# Editing a nanobody against a Prochlorococcus pili assembly chaperone

The target is the Gram-negative pili assembly chaperone from Prochlorococcus.

Target sequence: MNKSLTISDSLIGSLCREIEYIRHRYKTVTISLQNSKDKILRERLLNEIISLKQRRLELIDISEQFRSKFQSSISKLFLYELCNRPL

Starting nanobody, numbered sequentially along its chain: QVQLQESGGGLVQAGGSLRLSCAASGSIDPIYRMGWYRQAPGKQRELVAHSTNAGRTNYADSVKGRFTISRDNAKNTVYLQMNSLKPEDTAVYYCNAEIYVPSGYVYNYWGQGTQVTVSS

Here is the predicted structure of the unmutated complex.
Amino acid sequence: MNKSLTISDSLIGSLCREIEYIRHRYKTVTISLQNSKDKILRERLLNEIISLKQRRLELIDISEQFRSKFQSSISKLFLYELCNRPL
Amino acid sequence: QVQLQESGGGLVQAGGSLRLSCAASGSIDPIYRMGWYRQAPGKQRELVAHSTNAGRTNYADSVKGRFTISRDNAKNTVYLQMNSLKPEDTAVYYCNAEIYVPSGYVYNYWGQGTQVTVSS
Repeated sequence: MNKSLTISDSLIGSLCREIEYIRHRYKTVTISLQNSKDKILRERLLNEIISLKQRRLELIDISEQFRSKFQSSISKLFLYELCNRPL
Repeated sequence: QVQLQESGGGLVQAGGSLRLSCAASGSIDPIYRMGWYRQAPGKQRELVAHSTNAGRTNYADSVKGRFTISRDNAKNTVYLQMNSLKPEDTAVYYCNAEIYVPSGYVYNYWGQGTQVTVSS
């Protein structure tokens, strides 16, 4: 019988740092895109924005699973809130 | 804005199968959850199945084991394979898409629906 993976506070902390990185990077890339006219750079920046949005959705899905599968903890609620805040 | 186009409905005898498709167009932001709801005459709309962008699925108890949801993220398309159909599955089936935008809002979009009729 397979055991469920145990979710630790260190894993949750790592995910919180990742969503914070995504938020900061999104702001930086958005500003760079506004200031760039180079076609190749703009394409790279747009692709990065797409990737950041997609990764945020993956983190949102993970945070929803934590809410539904495990007893609530303050760290899991915090992760959920961080993922749902505006970029 | 975002438009959802269902297809694949129709008339089928009990025990038969149908495959519904729903394609989303016009979304600038990625679609978190896509799925199917259904509404029979005189009843409230109910969840049938949905799938997140990562493939996590959820089914109504009444369809577990008979229906299978799948999703093609590259095409923004969701499918519902309906096997072992029963007359009580007769309903209008609606596609739904849940979209997160950078501002933090979550928007829900609905298709116009496709009729599924299961005769005994």

All structures and binding outcomes here are computed predictions, not measurements.

## 1. Positions 53 and 54

What follows from changing the binder's CDR2 with N to I at position 53 and A to S at position 54?

Prediction: The modelled interface improves, and this design becomes the baseline. N53 rests against target L57, while the hydrophobic I53 reaches Q54 as well. A54 only grazes target D61, whereas the hydroxyl of S54 hydrogen-bonds to it. Binder Y32 and R33 also gain contacts with target E64. Either edit could account for the gain.

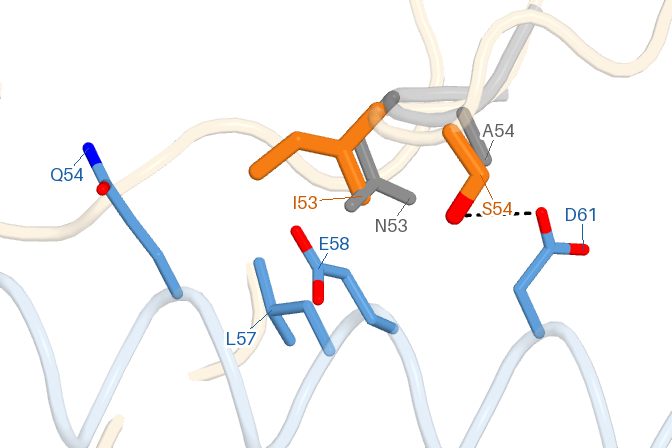
N to I at position 53 and A to S at position 54, with old side chains in gray, new ones in orange and target Q54, L57, E58 and D61 in blue. The close-ups each come from a single predicted structure, whose polar contacts are dashed; the text goes by what most predictions agree on, which may be fewer bonds.

## 2. Position 103

How does the design respond to S to L at position 103, in CDR3?

Prediction: Computed binding goes down sharply, so the baseline stays. S103 merely brushes target P86, yet with leucine the binder cannot be placed reliably. The larger side chain may disturb the loop, but so faint a contact does not explain the loss.

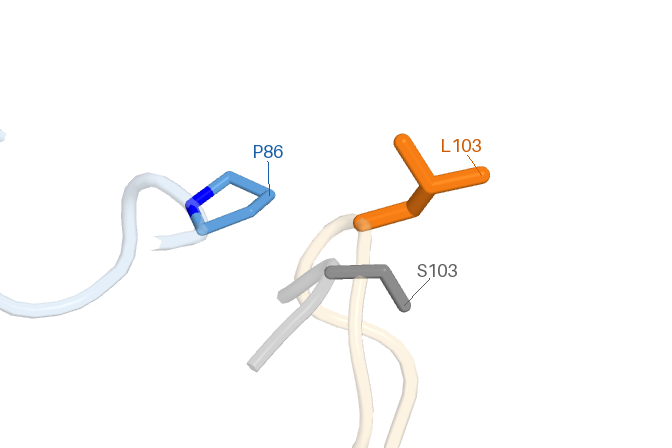
S to L at position 103, beside target P86.

## 3. Position 30

What is the effect of P to S at position 30, in CDR1?

Prediction: The edit is predicted to impair binding severely and is dropped. The proline ring lies against target K53, Q54 and L57, while the small, polar serine only skims K53 and L57. Binder Y32 and R33 also lose target E64. Proline probably supplies nonpolar packing that helps seat the rest of the loop.

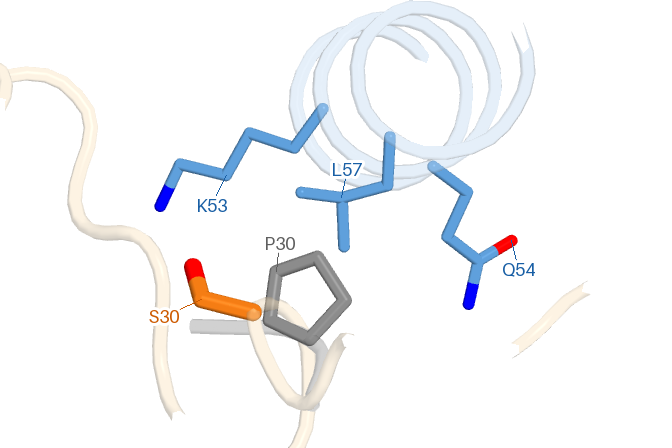
P to S at position 30, with target K53, Q54 and L57.

## 4. Positions 30 and 53

What happens with P to A at position 30, in CDR1, and I to F at position 53, in CDR2?

Prediction: Computed binding is about level, and the baseline is unchanged. A30 gives up proline's packing and only grazes target Q54 and L57, while F53 covers those residues as isoleucine does. Binder Y32 loses its hydrogen bond to target D61, but binder R56 gains packing there, and binder Y100 bonds to target N84. Gains and losses may cancel.

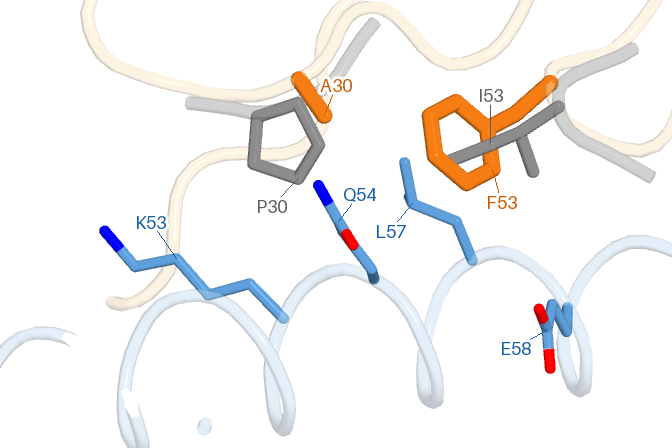
P to A at position 30 and I to F at position 53, with target K53, Q54, L57 and E58.

## 5. Positions 32 and 56

How does the binder fare with Y to F at position 32, in CDR1, and R to D at position 56, in CDR2?

Prediction: It comes out far behind in the prediction, and neither edit is kept. In the baseline, Y32 hydrogen-bonds to target D61 and E64, and binder R56 forms salt bridges with the same acids. The variant has no dependable binding geometry. Phenylalanine lacks the bonding hydroxyl and aspartate would face like charges, so either could be responsible.

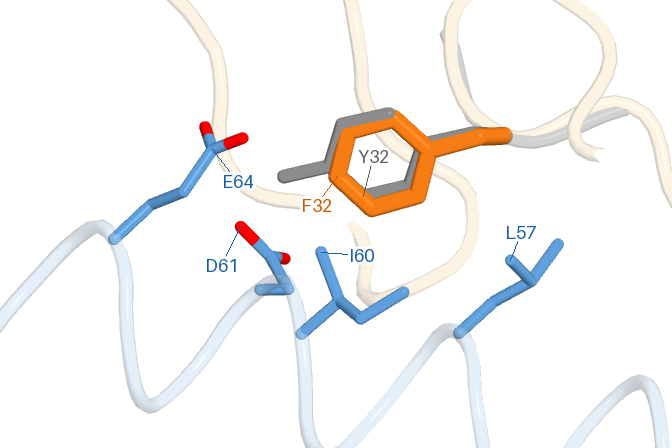
Y to F at position 32, overlaid on the baseline's pose, with target L57, I60, D61 and E64.

## 6. Positions 29 and 54

What comes of D to W at position 29, in CDR1, together with S to M at position 54, in CDR2?

Prediction: The pair underperforms heavily in silico and is set aside. Tryptophan cannot reproduce the salt bridge from D29 to target K53, nor methionine the hydrogen bond from S54 to target D61. Both edits add bulk, but the modelled complex is too uncertain to show new contacts, and their effects cannot be separated.

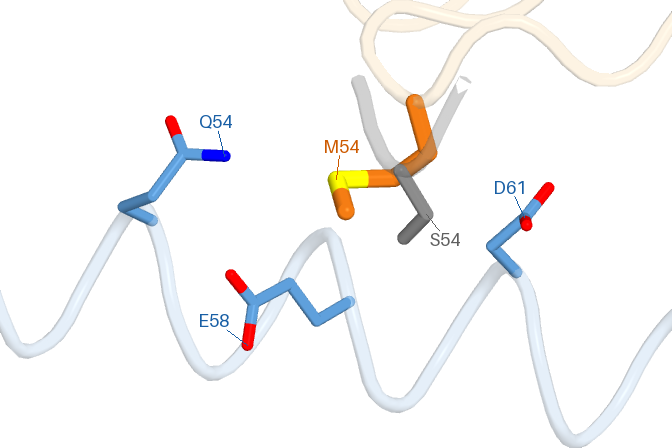
S to M at position 54, with target Q54, E58 and D61.

## 7. Position 33

What does R to G at position 33, in CDR1, do?

Prediction: The modelled interface deteriorates, so R33 stays. Its salt bridge to target E64 disappears, and glycine makes no lasting contact. Neighbouring Y32 loses target I60 and E64, although binder I53 picks up target E58. Glycine's flexibility may loosen the loop that presents Y32.

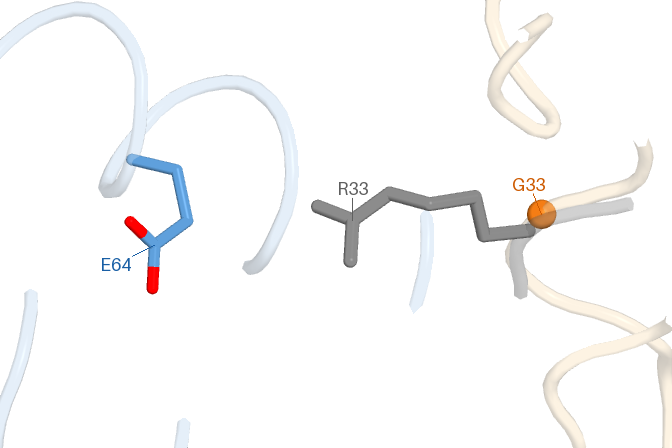
R to G at position 33, with target E64.

## 8. Positions 30 and 100

What results from P to F at position 30, in CDR1, and Y to Q at position 100, in CDR3?

Prediction: Computed binding goes down steeply, and the baseline holds. There, P30 sits against target K53, Q54 and L57, and Y100 against target L57 and I60. The variant finds no convincing placement. Crowding at 30 and lost aromatic packing at 100 are both plausible, but this step isolates neither.

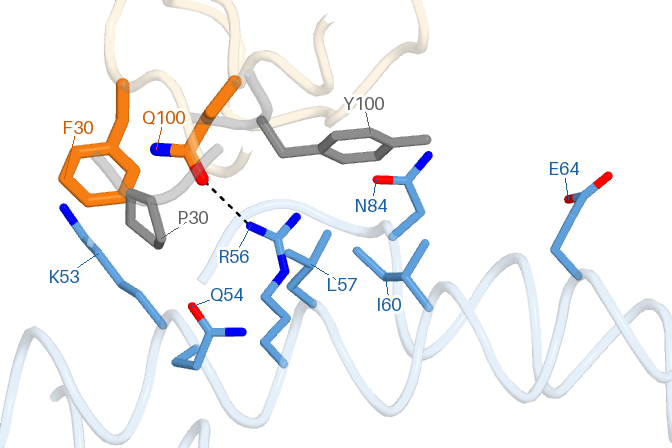
P to F at position 30 and Y to Q at position 100, with target residues including K53, L57, I60 and E64.

## 9. Positions 32 and 56

How do Y to W at position 32, in CDR1, and R to S at position 56, in CDR2, affect the design?

Prediction: Together they are predicted to impair binding greatly, and both are discarded. No trustworthy pose emerges. Tryptophan may not fit where Y32 meets target L57, I60, D61 and E64, and serine cannot replace the salt bridges from binder R56 to target D61 and E64. Each edit's share is unknown.

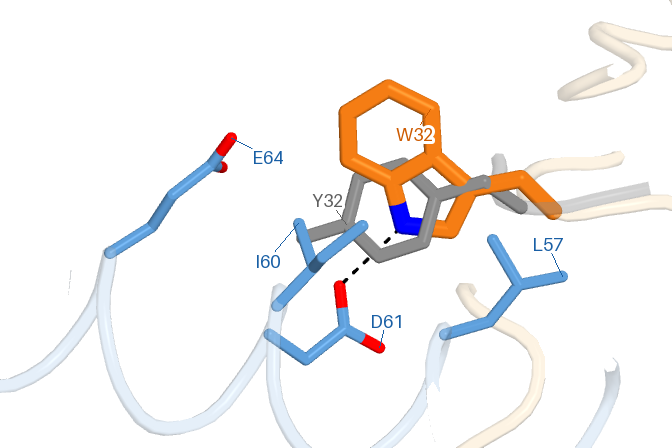
Y to W at position 32, with target L57, I60, D61 and E64.

## 10. Position 56

What about R to N at position 56 of the binder, on its own?

Prediction: The variant comes out behind in the prediction, so arginine remains. Asparagine hydrogen-bonds to target D61 but gives up the salt bridges to D61 and E64 and the packing against Q65. Binder Y32 and R33 lose target E64 too. This suggests that the acidic patch favors a long, positive side chain over a short, neutral one.

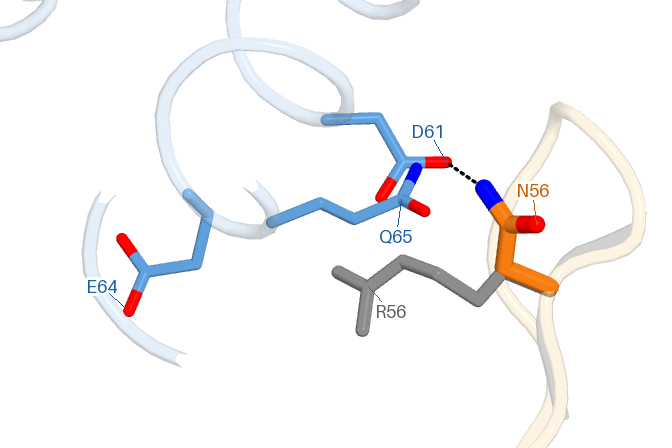
R to N at position 56, with target D61, E64 and Q65.

## 11. Positions 101 and 105

What follows from V to P at position 101 and Y to A at position 105, both in CDR3?

Prediction: Computed binding goes up, and both edits join the baseline. V101 scarcely meets target R56, whereas now the backbones of P101 and Y100 hydrogen-bond to it. The binder's own R56 gains packing against target D61. Position 105 has no stable target contact before or after. Proline may hold the loop in a useful shape, though an indirect effect of A105 is also possible.

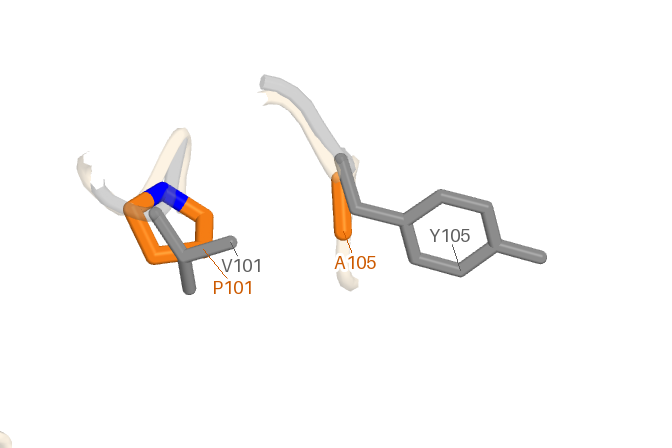
V to P at position 101 and Y to A at position 105, with no target residue near enough to be drawn.

## 12. Position 100

How does Y to R at position 100, in CDR3, compare with the baseline?

Prediction: It outperforms the baseline in silico and is carried forward. Arginine loses tyrosine's contact with target L57 but keeps the packing against I60 and the backbone bond to target R56. It adds a salt bridge to target E64 and a hydrogen bond to N84. Its long stem appears to replace part of the ring's packing while its charged tip reaches polar partners.

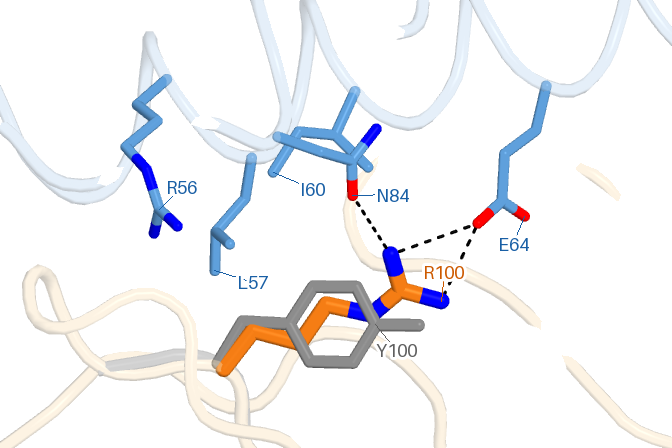
Y to R at position 100, with target R56, L57, I60, E64 and N84.

## 13. Positions 30 and 101

What happens with P to A at position 30, in CDR1, and P to T at position 101, in CDR3?

Prediction: The modelled interface deteriorates, and both prolines stay. A30 retains target L57 but loses K53 and Q54. T101 keeps its backbone bond to target R56, while R100 loses its own. Binder R33 and R56 also lose their salt bridges to target E64. Reduced packing, looser loops or both could be the cause.

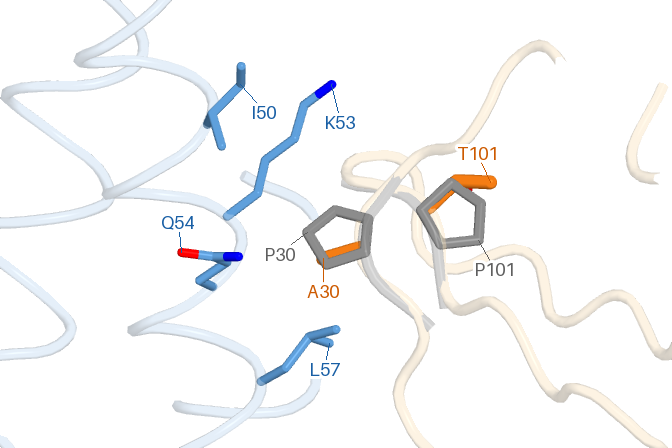
P to A at position 30 and P to T at position 101, with target I50, K53, Q54 and L57.

## 14. Position 33

What is the effect of R to K at position 33, in CDR1?

Prediction: Computed binding hardly moves, and the baseline keeps arginine. Lysine makes no persistent target contact, so the salt bridge to target E64 goes, and binder Y32 and R56 lose E64 as well. These contacts seem dispensable here, perhaps because R100 now engages that acid. Glycine's cost in step 7 may therefore reflect flexibility or the absence of R100.

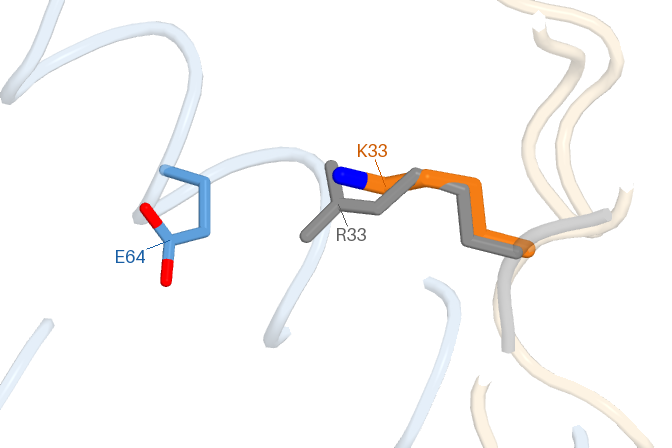
R to K at position 33, with target E64.

## 15. Position 32

How does the design fare with Y to N at position 32, in CDR1?

Prediction: It underperforms in silico, so tyrosine is retained. Y32 spans target L57, I60, D61 and E64 and hydrogen-bonds to the acids, while asparagine touches only L57. Polarity alone seems insufficient without the ring's reach and surface.

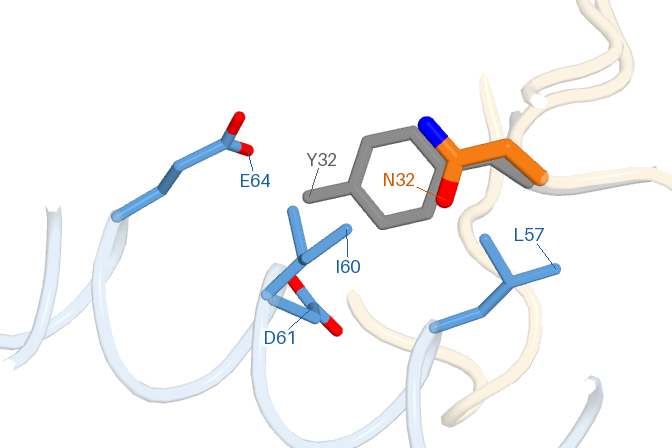
Y to N at position 32, with target L57, I60, D61 and E64.

## 16. Positions 30 and 54

What comes of P to L at position 30, in CDR1, and S to G at position 54, in CDR2?

Prediction: The variant roughly ties in the prediction and is not adopted. Leucine preserves proline's packing against target K53, Q54 and L57, while glycine loses the hydrogen bond to target D61. A medium-sized nonpolar residue may suffice at 30, and the serine bond may be minor, unless the edits offset each other.

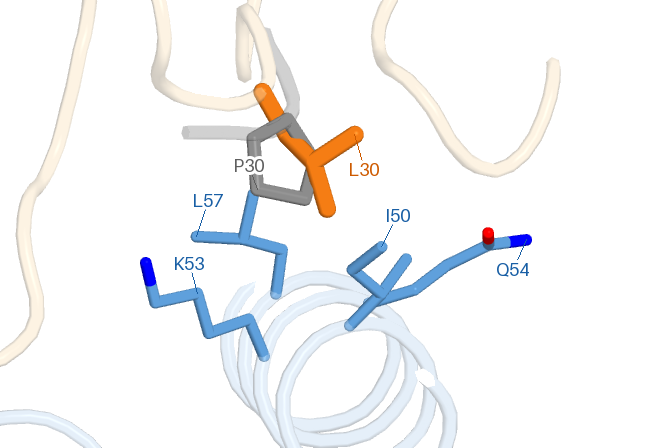
P to L at position 30, with target I50, K53, Q54 and L57.

## 17. Position 30

What does P to F at position 30, in CDR1, do by itself?

Prediction: Computed binding goes down by a wide margin, and proline stays. Phenylalanine keeps target K53 but loses Q54 and L57, and binder Y32 parts from target L57 and E64. The aromatic ring is probably too bulky for a site that accommodates proline or leucine.

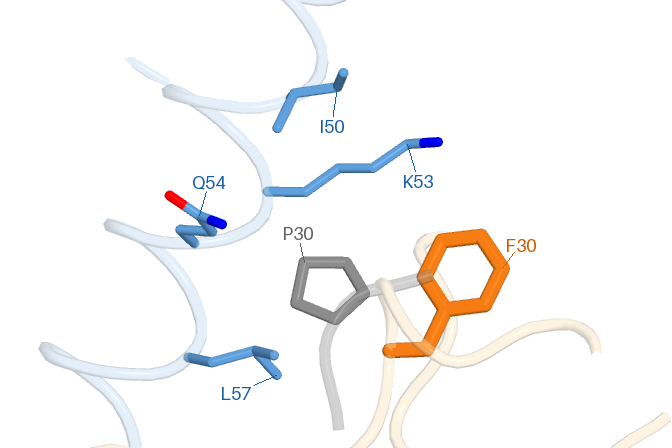
P to F at position 30, with target I50, K53, Q54 and L57.

## 18. Position 54

What results from S to Y at position 54, in CDR2?

Prediction: The edit is predicted to impair binding and is not kept. Tyrosine trades serine's hydrogen bond to target D61 for one to the backbone of target Q54, and lies against L57, E58 and D61. Meanwhile binder P30 loses target K53 and Q54, and binder I53 loses target L57. The ring seems to win its contacts by displacing its neighbours.

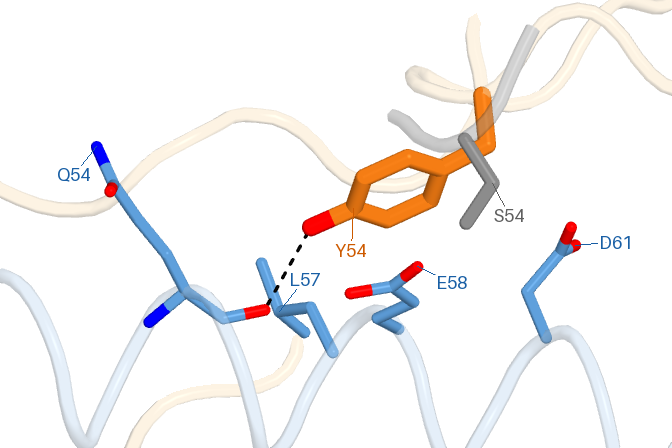
S to Y at position 54, with target Q54, L57, E58 and D61.

## What this target wants from a binder

The best design is the baseline from step 12, which comes out far ahead of the start in the prediction and has a confidently modelled interface. It carries N to I at position 53, A to S at position 54, Y to R at position 100, V to P at position 101 and Y to A at position 105.

Final sequence: QVQLQESGGGLVQAGGSLRLSCAASGSIDPIYRMGWYRQAPGKQRELVAHSTISGRTNYADSVKGRFTISRDNAKNTVYLQMNSLKPEDTAVYYCNAEIRPPSGAVYNYWGQGTQVTVSS

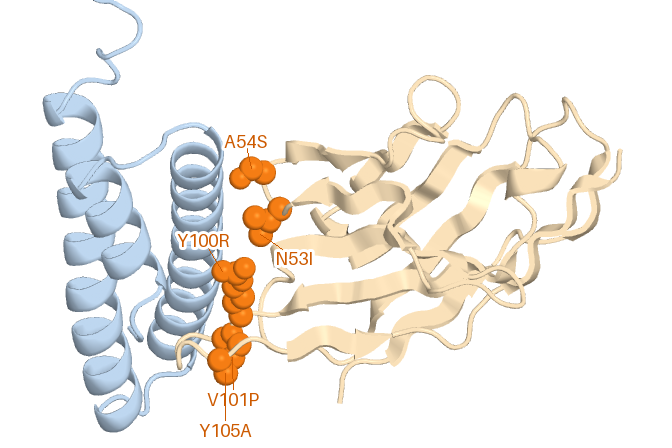
The final complex, with the target in pale blue, the binder in pale orange and the side chains that differ from the start as orange spheres.

The predictions favor positive charge and hydrogen-bond donors facing target D61 and E64. Single edits support arginine at binder positions 56 and 100, and tyrosine at 32, whose ring also covers target L57 and I60. Binder position 33 tolerates lysine in place of arginine, at least with R100 present.

Around target K53, Q54 and L57, they favor moderately sized nonpolar packing from binder position 30, meaning proline or possibly leucine. A hydrophobic residue at binder 53, a small one at 54 and proline at 101 also fit, though that evidence comes mostly from paired edits. Binder D29 pairs with target K53, T52 bonds to target D61, and the CDR3 backbone bonds to target R56 and L87, but none of these contacts is tested in isolation.

The predictions argue against serine or phenylalanine at binder position 30, asparagine at 32 or 56, glycine at 33, tyrosine at 54 and leucine at 103. Overall, they favor side chains that reach new partners while leaving their neighbours' packing intact.